Refining a nanobody against a Gracilibacillus nucleotidyltransferase

The target is a predicted nucleotidyltransferase from Gracilibacillus, or possibly one domain of it. Its binding site spans several strands, a loop and a helix, and the binder is a 122-residue nanobody. Nothing here has been tested at the bench: every structure and every effect on binding comes from a model.

Target sequence: MRMEKLYNQIQNIAKHYFEIEKIVLFGSRAHNDHEDRSDIDLAVIAPKLTETNWFLFTEEIENLETLLKFDLIRWEHAPKELCFEIDKCNETIYLRQRDRN

Starting nanobody: EVQLQASGGGLVQAGGSLRLSCAASGSFPRINSMAWYRQSPGKERELVAKSVYGVPFYADSVKGRFTISNDAAKNTVDLQMNSLKPEDTAVYYCNAQVDVLVGGRVVEEDVWGQGTQVTVSS

Modelled complex:
Amino acid sequence: MRMEKLYNQIQNIAKHYFEIEKIVLFGSRAHNDHEDRSDIDLAVIAPKLTETNWFLFTEEIENLETLLKFDLIRWEHAPKELCFEIDKCNETIYLRQRDRN
Amino acid sequence: EVQLQASGGGLVQAGGSLRLSCAASGSFPRINSMAWYRQSPGKERELVAKSVYGVPFYADSVKGRFTISNDAAKNTVDLQMNSLKPEDTAVYYCNAQVDVLVGGRVVEEDVWGQGTQVTVSS
Repeated sequence: MRMEKLYNQIQNIAKHYFEIEKIVLFGSRAHNDHEDRSDIDLAVIAPKLTETNWFLFTEEIENLETLLKFDLIRWEHAPKELCFEIDKCNETIYLRQRDRN
Repeated sequence: EVQLQASGGGLVQAGGSLRLSCAASGSFPRINSMAWYRQSPGKERELVAKSVYGVPFYADSVKGRFTISNDAAKNTVDLQMNSLKPEDTAVYYCNAQVDVLVGGRVVEEDVWGQGTQVTVSS
């Protein structure tokens, strides 16, 4: 329950950046084998995001009021082995909605 | 809902090339990844290549010979297969992983296409 509020805050920040397509949680928290103080490992899928907006986004996330440390990975720049490991076990915490229905 | 149609298979001599294409159709899908699998007689289906948000991954047996690529305008993923060997003979299947909303949560679902036969003669 504590983490739900933090994830909602992350989602609200992400909504301001239309180039961000998806954010997934990976690492120990995605495997449910984390400790309470474990880092929050996030991978951000945003192929059209500029370097400037990446910096601004990461600053907003890192300024959230929490004692937990964020490890933010930009999908498009991550090593391929890491991307493959993330793909095997992750949880989607933000998905940019497209027009449907 | 989302349907996949694979094409481009056929008969080719060893050392030759083929290009497989997989097209997604249906209501506006959110596609996370598209992949090619293959199945030889008597064996389980195995991953050949996968593209996850544009990042390619290849089985060791095809690295350097096969290239996966996307065409977002056509909602297609292609597999360029070069330097084909008789052991590449198999039925090739495309797969897509798509996000759907179930009760407000995001769930990934697998969608499979029909197979296309690739036969590499020695």

Residues are numbered sequentially along each chain, not by an antibody scheme. Initially, the nanobody's CDR1 and CDR3 loops meet the strands around target K22 and L95, while CDR2 reaches across target W75 to the helix bearing K80, C83, F84 and D87. All mutations are in the binder, and each design is made from the running best and compared with it.

The first design combines Y53L and D99Y. In CDR2, Y53 hydrogen-bonds to target K22 and packs against it, I45 and W75; in CDR3, D99 forms a salt bridge with K22 and touches L95. The variant is predicted to bind far worse, with no reliable pose. Removing two partners of the same lysine may be responsible.

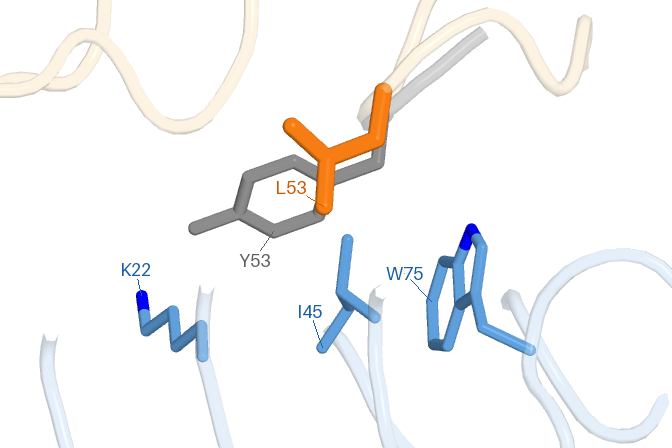
Y53L laid onto the earlier pose near target K22, I45 and W75, with the old side chain gray, the new one orange and target residues blue. Here and below, any dashes link polar atoms that lie close in one sampled model; the text counts only contacts that most of the models share.

Next come V55N and L101Y. V55 rests on target W75, K80 and C83, while L101 only grazes target Q97. Predicted binding deteriorates, and the complex becomes uncertain. Polar asparagine may suit valine's greasy patch poorly, though either mutation could be the cause.

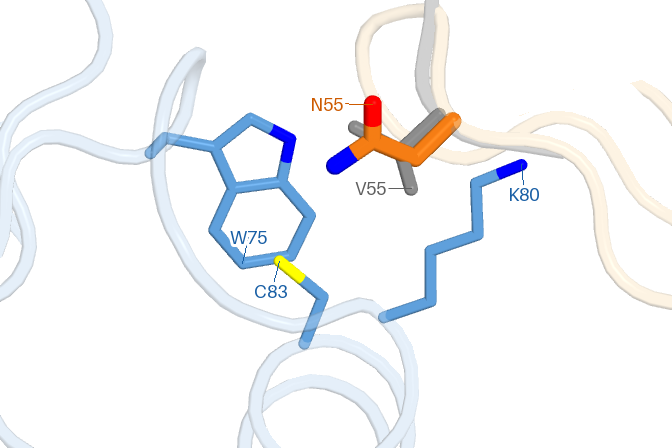
V55N beside target W75, K80 and C83.

Another design carries V52I, P56L, F57Y and Q97R. V52 packs on target W75 and D87 and hydrogen-bonds to W75 through its backbone. P56 touches target K80, F57 touches F84, and binder Q97 has no steady partner. For predicted binding, the set is neutral and is not kept. I52 reaches F84 but loses the hydrogen bond, L56 makes only glancing contact, Y57 stays on F84, and R97 finds no partner. Small gains and losses may cancel.

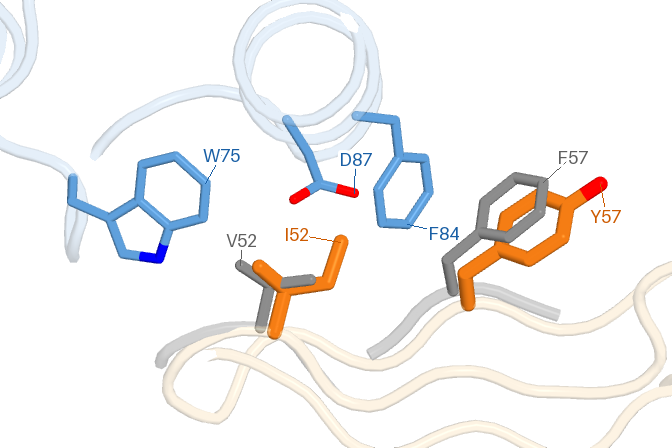
V52I and F57Y with target W75, F84 and D87.

D99S alone shortens the side chain that pairs with target K22 and removes its charge. This binder is expected to bind far more weakly than the running best and cannot be placed with confidence. The starting interface seems to depend on that salt bridge.

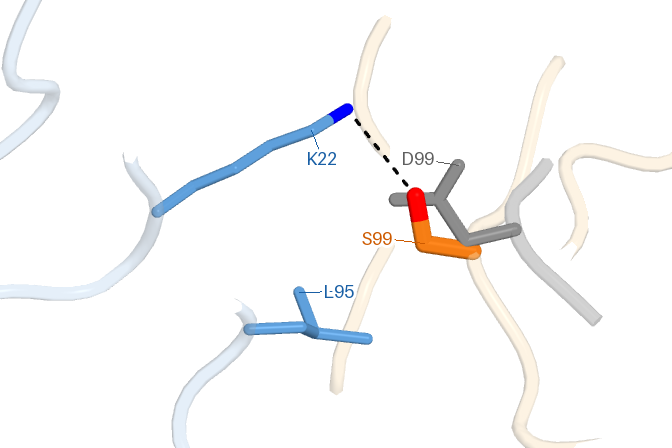
D99S near target K22 and L95.

R30K is paired with F57I. In CDR1, R30 hydrogen-bonds to the backbone of target E21 and R96 and packs on L95 and the like-charged R98; F57 lies on target F84. The model has this variant binding far worse, without a dependable pose. Lysine offers fewer hydrogen bonds and isoleucine has no ring, and either loss could matter.

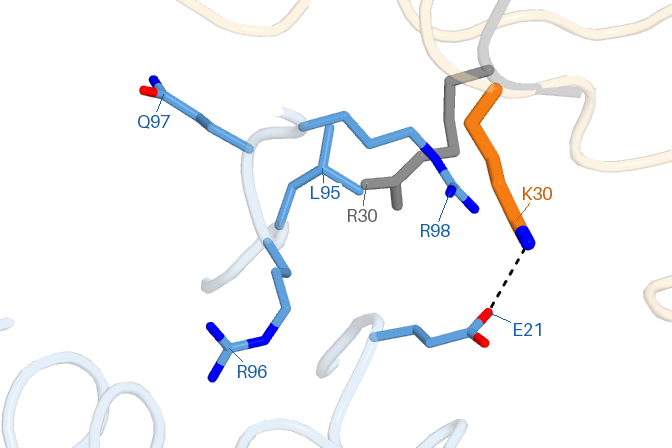
R30K with target E21, L95, R96 and R98.

R30W, N32E, P56W and F57S replace those same two residues, along with N32, which hydrogen-bonds to target K22, and P56, which touches K80. Computed binding falls sharply. With no trustworthy pose, the loss cannot be traced to any one change.

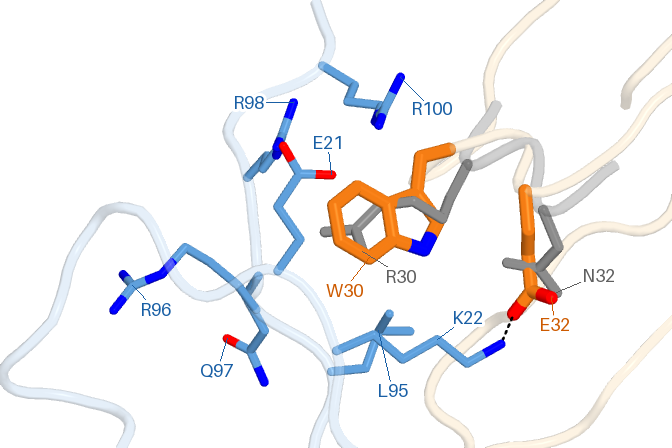
R30W and N32E near target E21, K22, L95 and R98.

V55T and P56L alter the CDR2 neighbors that meet target W75, K80 and C83. The pair is predicted to be beneficial and becomes the running best. T55 hydrogen-bonds to W75 while still packing on it and C83, and L56 just brushes K80. Threonine plausibly helps by adding a hydroxyl to valine's branched shape, although the leucine may contribute.

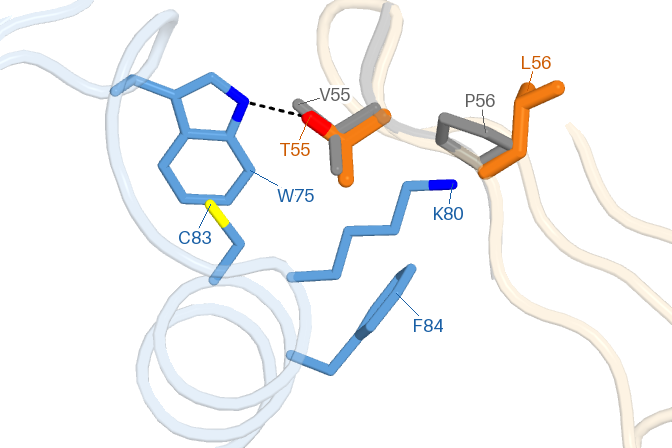
V55T and P56L against target W75, K80, C83 and F84.

T55K puts a long, charged side chain in place of that threonine on target W75 and C83. Predicted binding is weaker than for the running best. K55 hydrogen-bonds to the backbone of target W75, E76 and A78, and binder Y53 gains a backbone bond to W75. The contacts do not explain the loss, but immobilizing and partly burying a lysine can be costly.

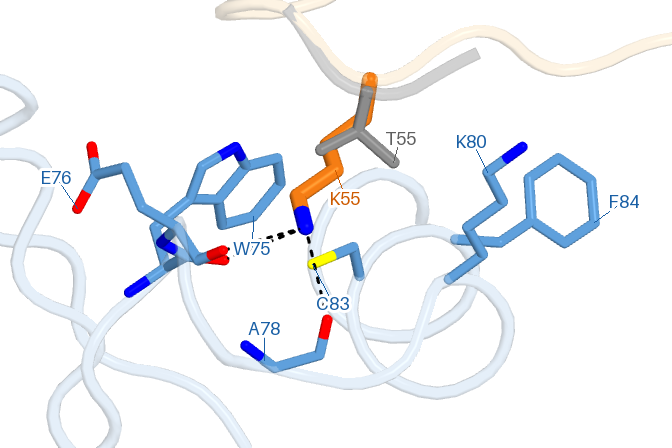
T55K among target W75, E76, A78 and C83.

D99S is now tried with T55 and L56 present, again removing the salt bridge to target K22. The variant is predicted to bind worse. This time a pose survives, in which S99 hydrogen-bonds to K22 and binder E108 to target T92. These bonds apparently fall short of replacing the charge pair.

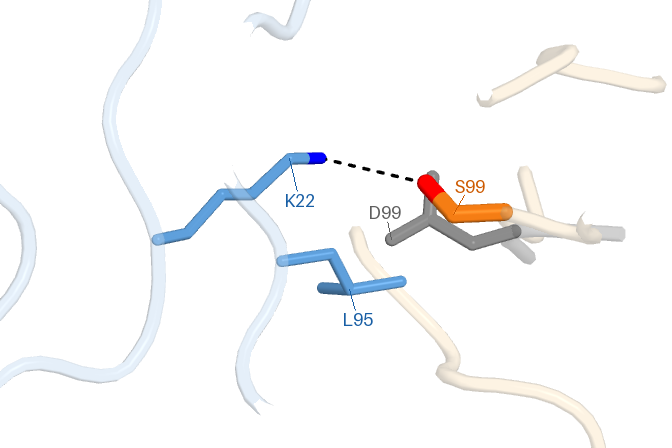
D99S beside target K22 and L95.

F57S removes the ring that lies on target F84. Modelled binding deteriorates greatly, and no convincing pose remains. As the only mutation, it suggests that the ring's hydrophobic packing anchors CDR2 to the helix.

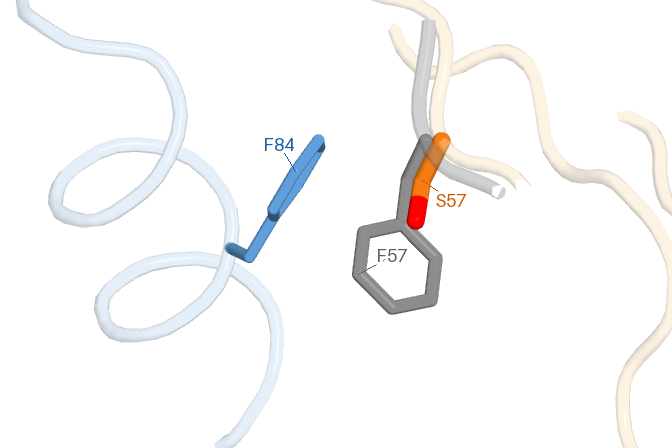
F57S next to target F84.

T55G strips away the side chain touching target W75 and C83. For predicted binding, it is highly detrimental, leaving the binder's placement unresolved. Glycine gives up both packing and the hydroxyl, and may also loosen the loop.

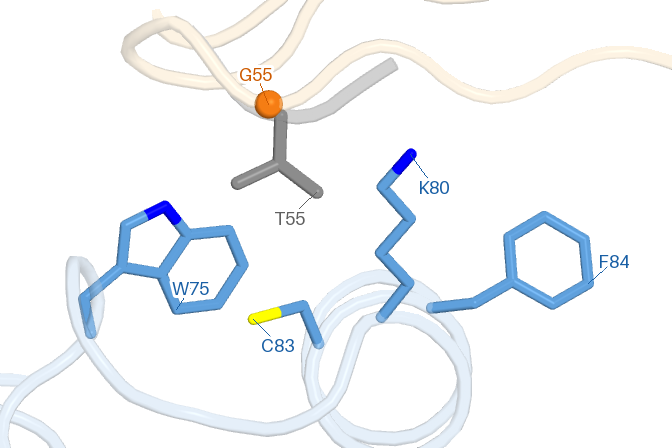
T55G near target W75, K80 and C83.

The next design combines P29N, Y53W, D99S and L101I. P29 and L101 have no steady partners, Y53 sits on target K22, I45 and W75, and D99 pairs with K22. This binder is expected to bind more strongly than the running best, and all four mutations are carried forward.

W53 loses tyrosine's bond to K22 but extends its packing to target V24 and bonds to W75 through its backbone. I101 packs on target L95 and Q97. N29 and nearby CDR1 residues engage target R98, R100 and N101, while S99 hardly meets the target and binder V106 leaves target T92. Since D99S alone was unfavorable, the broader contacts elsewhere probably compensate, but no single mutation can be credited.

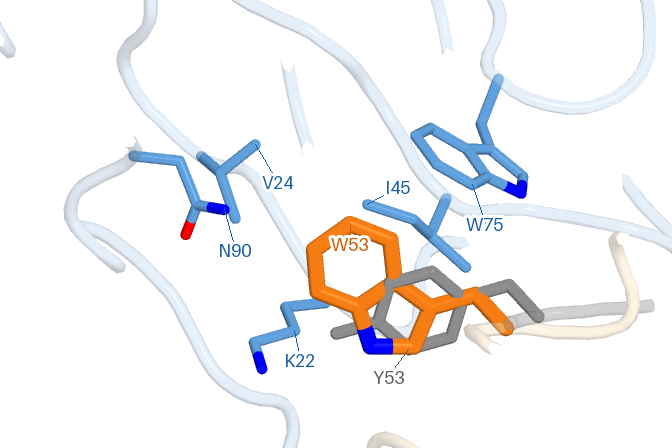
Y53W with target K22, V24, I45 and W75.

R30M replaces an arginine that now forms a salt bridge with target E21, bonds to the R96 backbone and packs on L95 and R98. The variant is predicted to bind better and becomes the running best. M30 packs on target K22 and L95, and S99 regains its bond to K22, though N29 lets go of R98 and R100. Methionine likely preserves nonpolar contact while relieving repulsion from target R98.

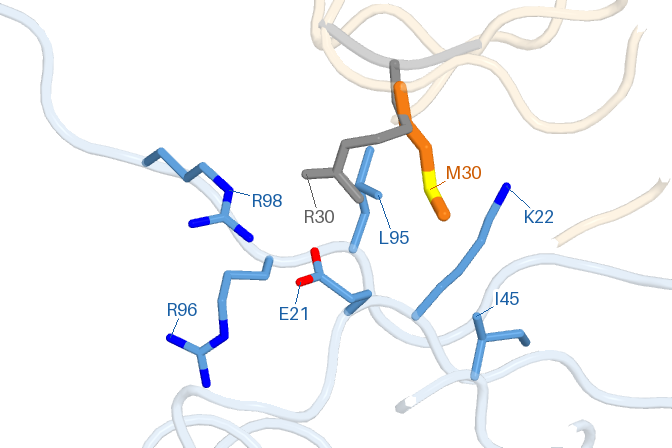
R30M among target E21, K22, L95 and R98.

N29E, W53Y, F57L and I101Y span all three loops. N29 skims target L95, W53 covers K22, V24, I45 and W75, F57 lies on C83 and F84, and I101 on L95 and Q97. Predicted binding deteriorates steeply. E29 gains a salt bridge to target R98, and both tyrosines add hydrogen bonds, but Y53 misses V24, L57 misses C83, and binder V106 leaves T92. Lost packing may outweigh the polar gains.

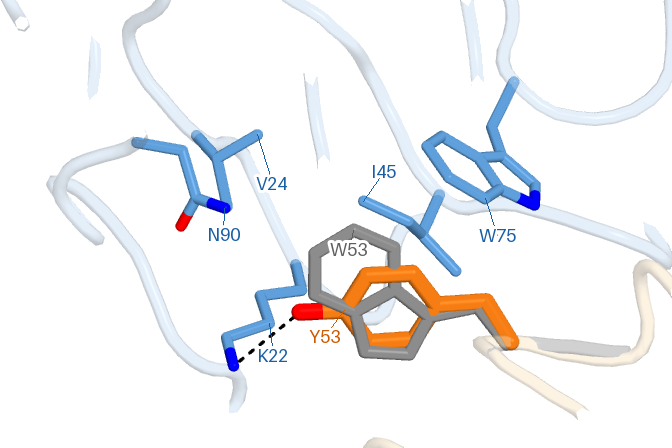
W53Y against target K22, V24, I45 and W75.

W53E and S99E introduce acids at the tryptophan's patch and at the serine bonded to target K22. The pair is computed to be strongly detrimental, and no pose is credible. Despite the nearby lysine, glutamate is probably a poor cover for hydrophobic V24, I45 and W75.

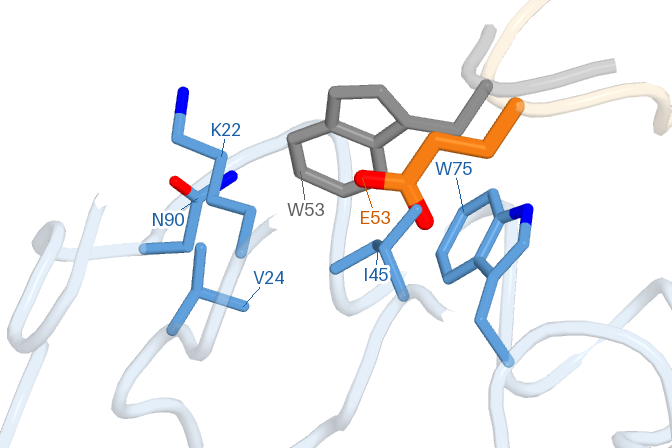
W53E laid onto the earlier pose near target K22, V24, I45 and W75.

F28R, L56F, F57Y and S99F come together. F28 grazes target R100, the L56 backbone bonds to K80, F57 packs on C83 and F84, and S99 bonds to K22. Binding is expected to be far weaker than for the running best, with no settled pose. Arginine near R100 or a bulky ring beside K22 could be responsible, but neither is tested alone.

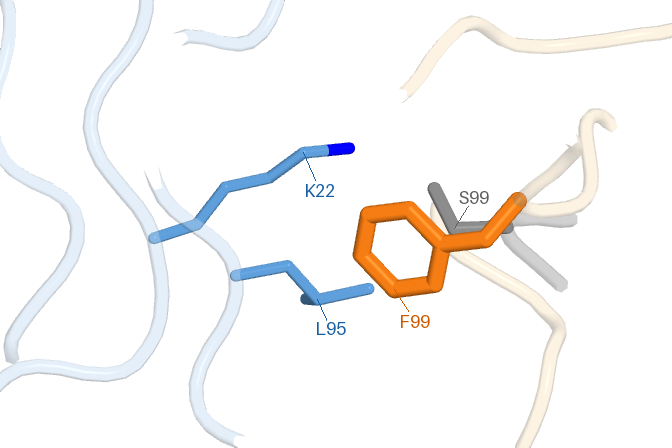
S99F laid onto the earlier pose beside target K22 and L95.

N32E and T55N change residues that hydrogen-bond to target K22 and W75, respectively; T55 also packs on W75, K80 and C83. The variant is predicted to bind far worse. E32 forms a salt bridge with K22, but N55 keeps only its packing on W75, while binder V52 loses W75 and F57 loses C83. A poorer fit of CDR2 is the likely cost.

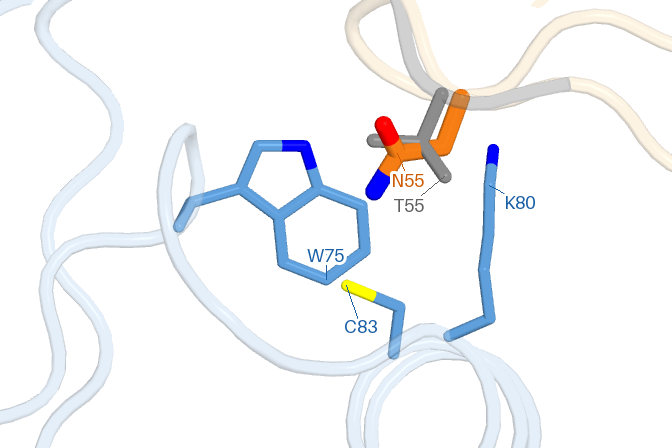
T55N with target W75, K80 and C83.

T55L and F57L place leucines at the threonine bonded to target W75 and the ring on C83 and F84. Modelled binding declines. L55 keeps the packing but not the hydrogen bond, L57 touches only F84, and the backbone bonds from binder V52 to W75 and L56 to K80 disappear. Hydrophobicity alone appears insufficient here.

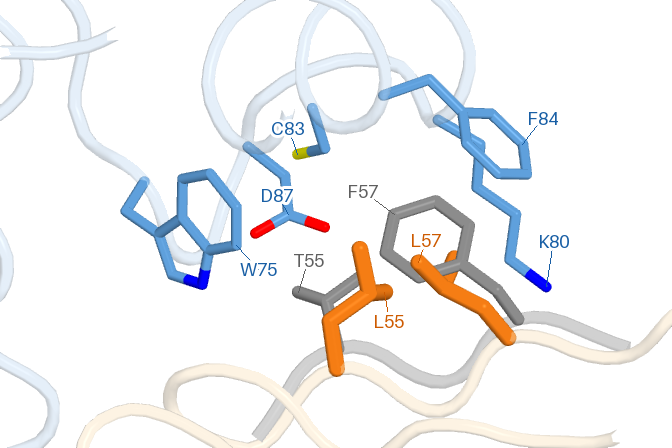
T55L and F57L facing target W75, K80, C83 and F84.

The best design overall carries P29N, R30M, Y53W, V55T, P56L, D99S and L101I. It is predicted to bind far better than the starting nanobody, with a confidently modelled interface.

Final sequence: EVQLQASGGGLVQAGGSLRLSCAASGSFNMINSMAWYRQSPGKERELVAKSVWGTLFYADSVKGRFTISNDAAKNTVDLQMNSLKPEDTAVYYCNAQVSVIVGGRVVEEDVWGQGTQVTVSS

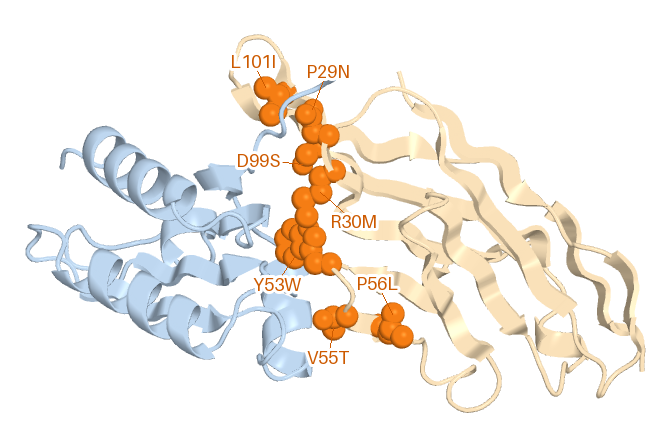
The final complex, with the target pale blue, the binder pale orange and side chains that differ from the start as orange spheres.

For this target, the predictions favor a closely fitted CDR2. Binder position 53 suits a large aromatic over target K22, V24, I45 and W75, with tryptophan in the best combination. Position 55 suits a small branched residue, especially threonine bonded to W75, and position 57 an aromatic ring on C83 and F84. Binder V52 adds contact with W75, and K50 pairs with target D87.

Along the strands, the predictions favor uncharged methionine at binder position 30, with I101 and V106 also covering target L95. Target K22 is met by polar partners, here binder N32, S99 and E108, and the aspartate at 99 proves dispensable only alongside other mutations. The predictions argue against glycine or lysine at 55, serine at 57, positive charge near target R98, and giving up close packing to gain a salt bridge.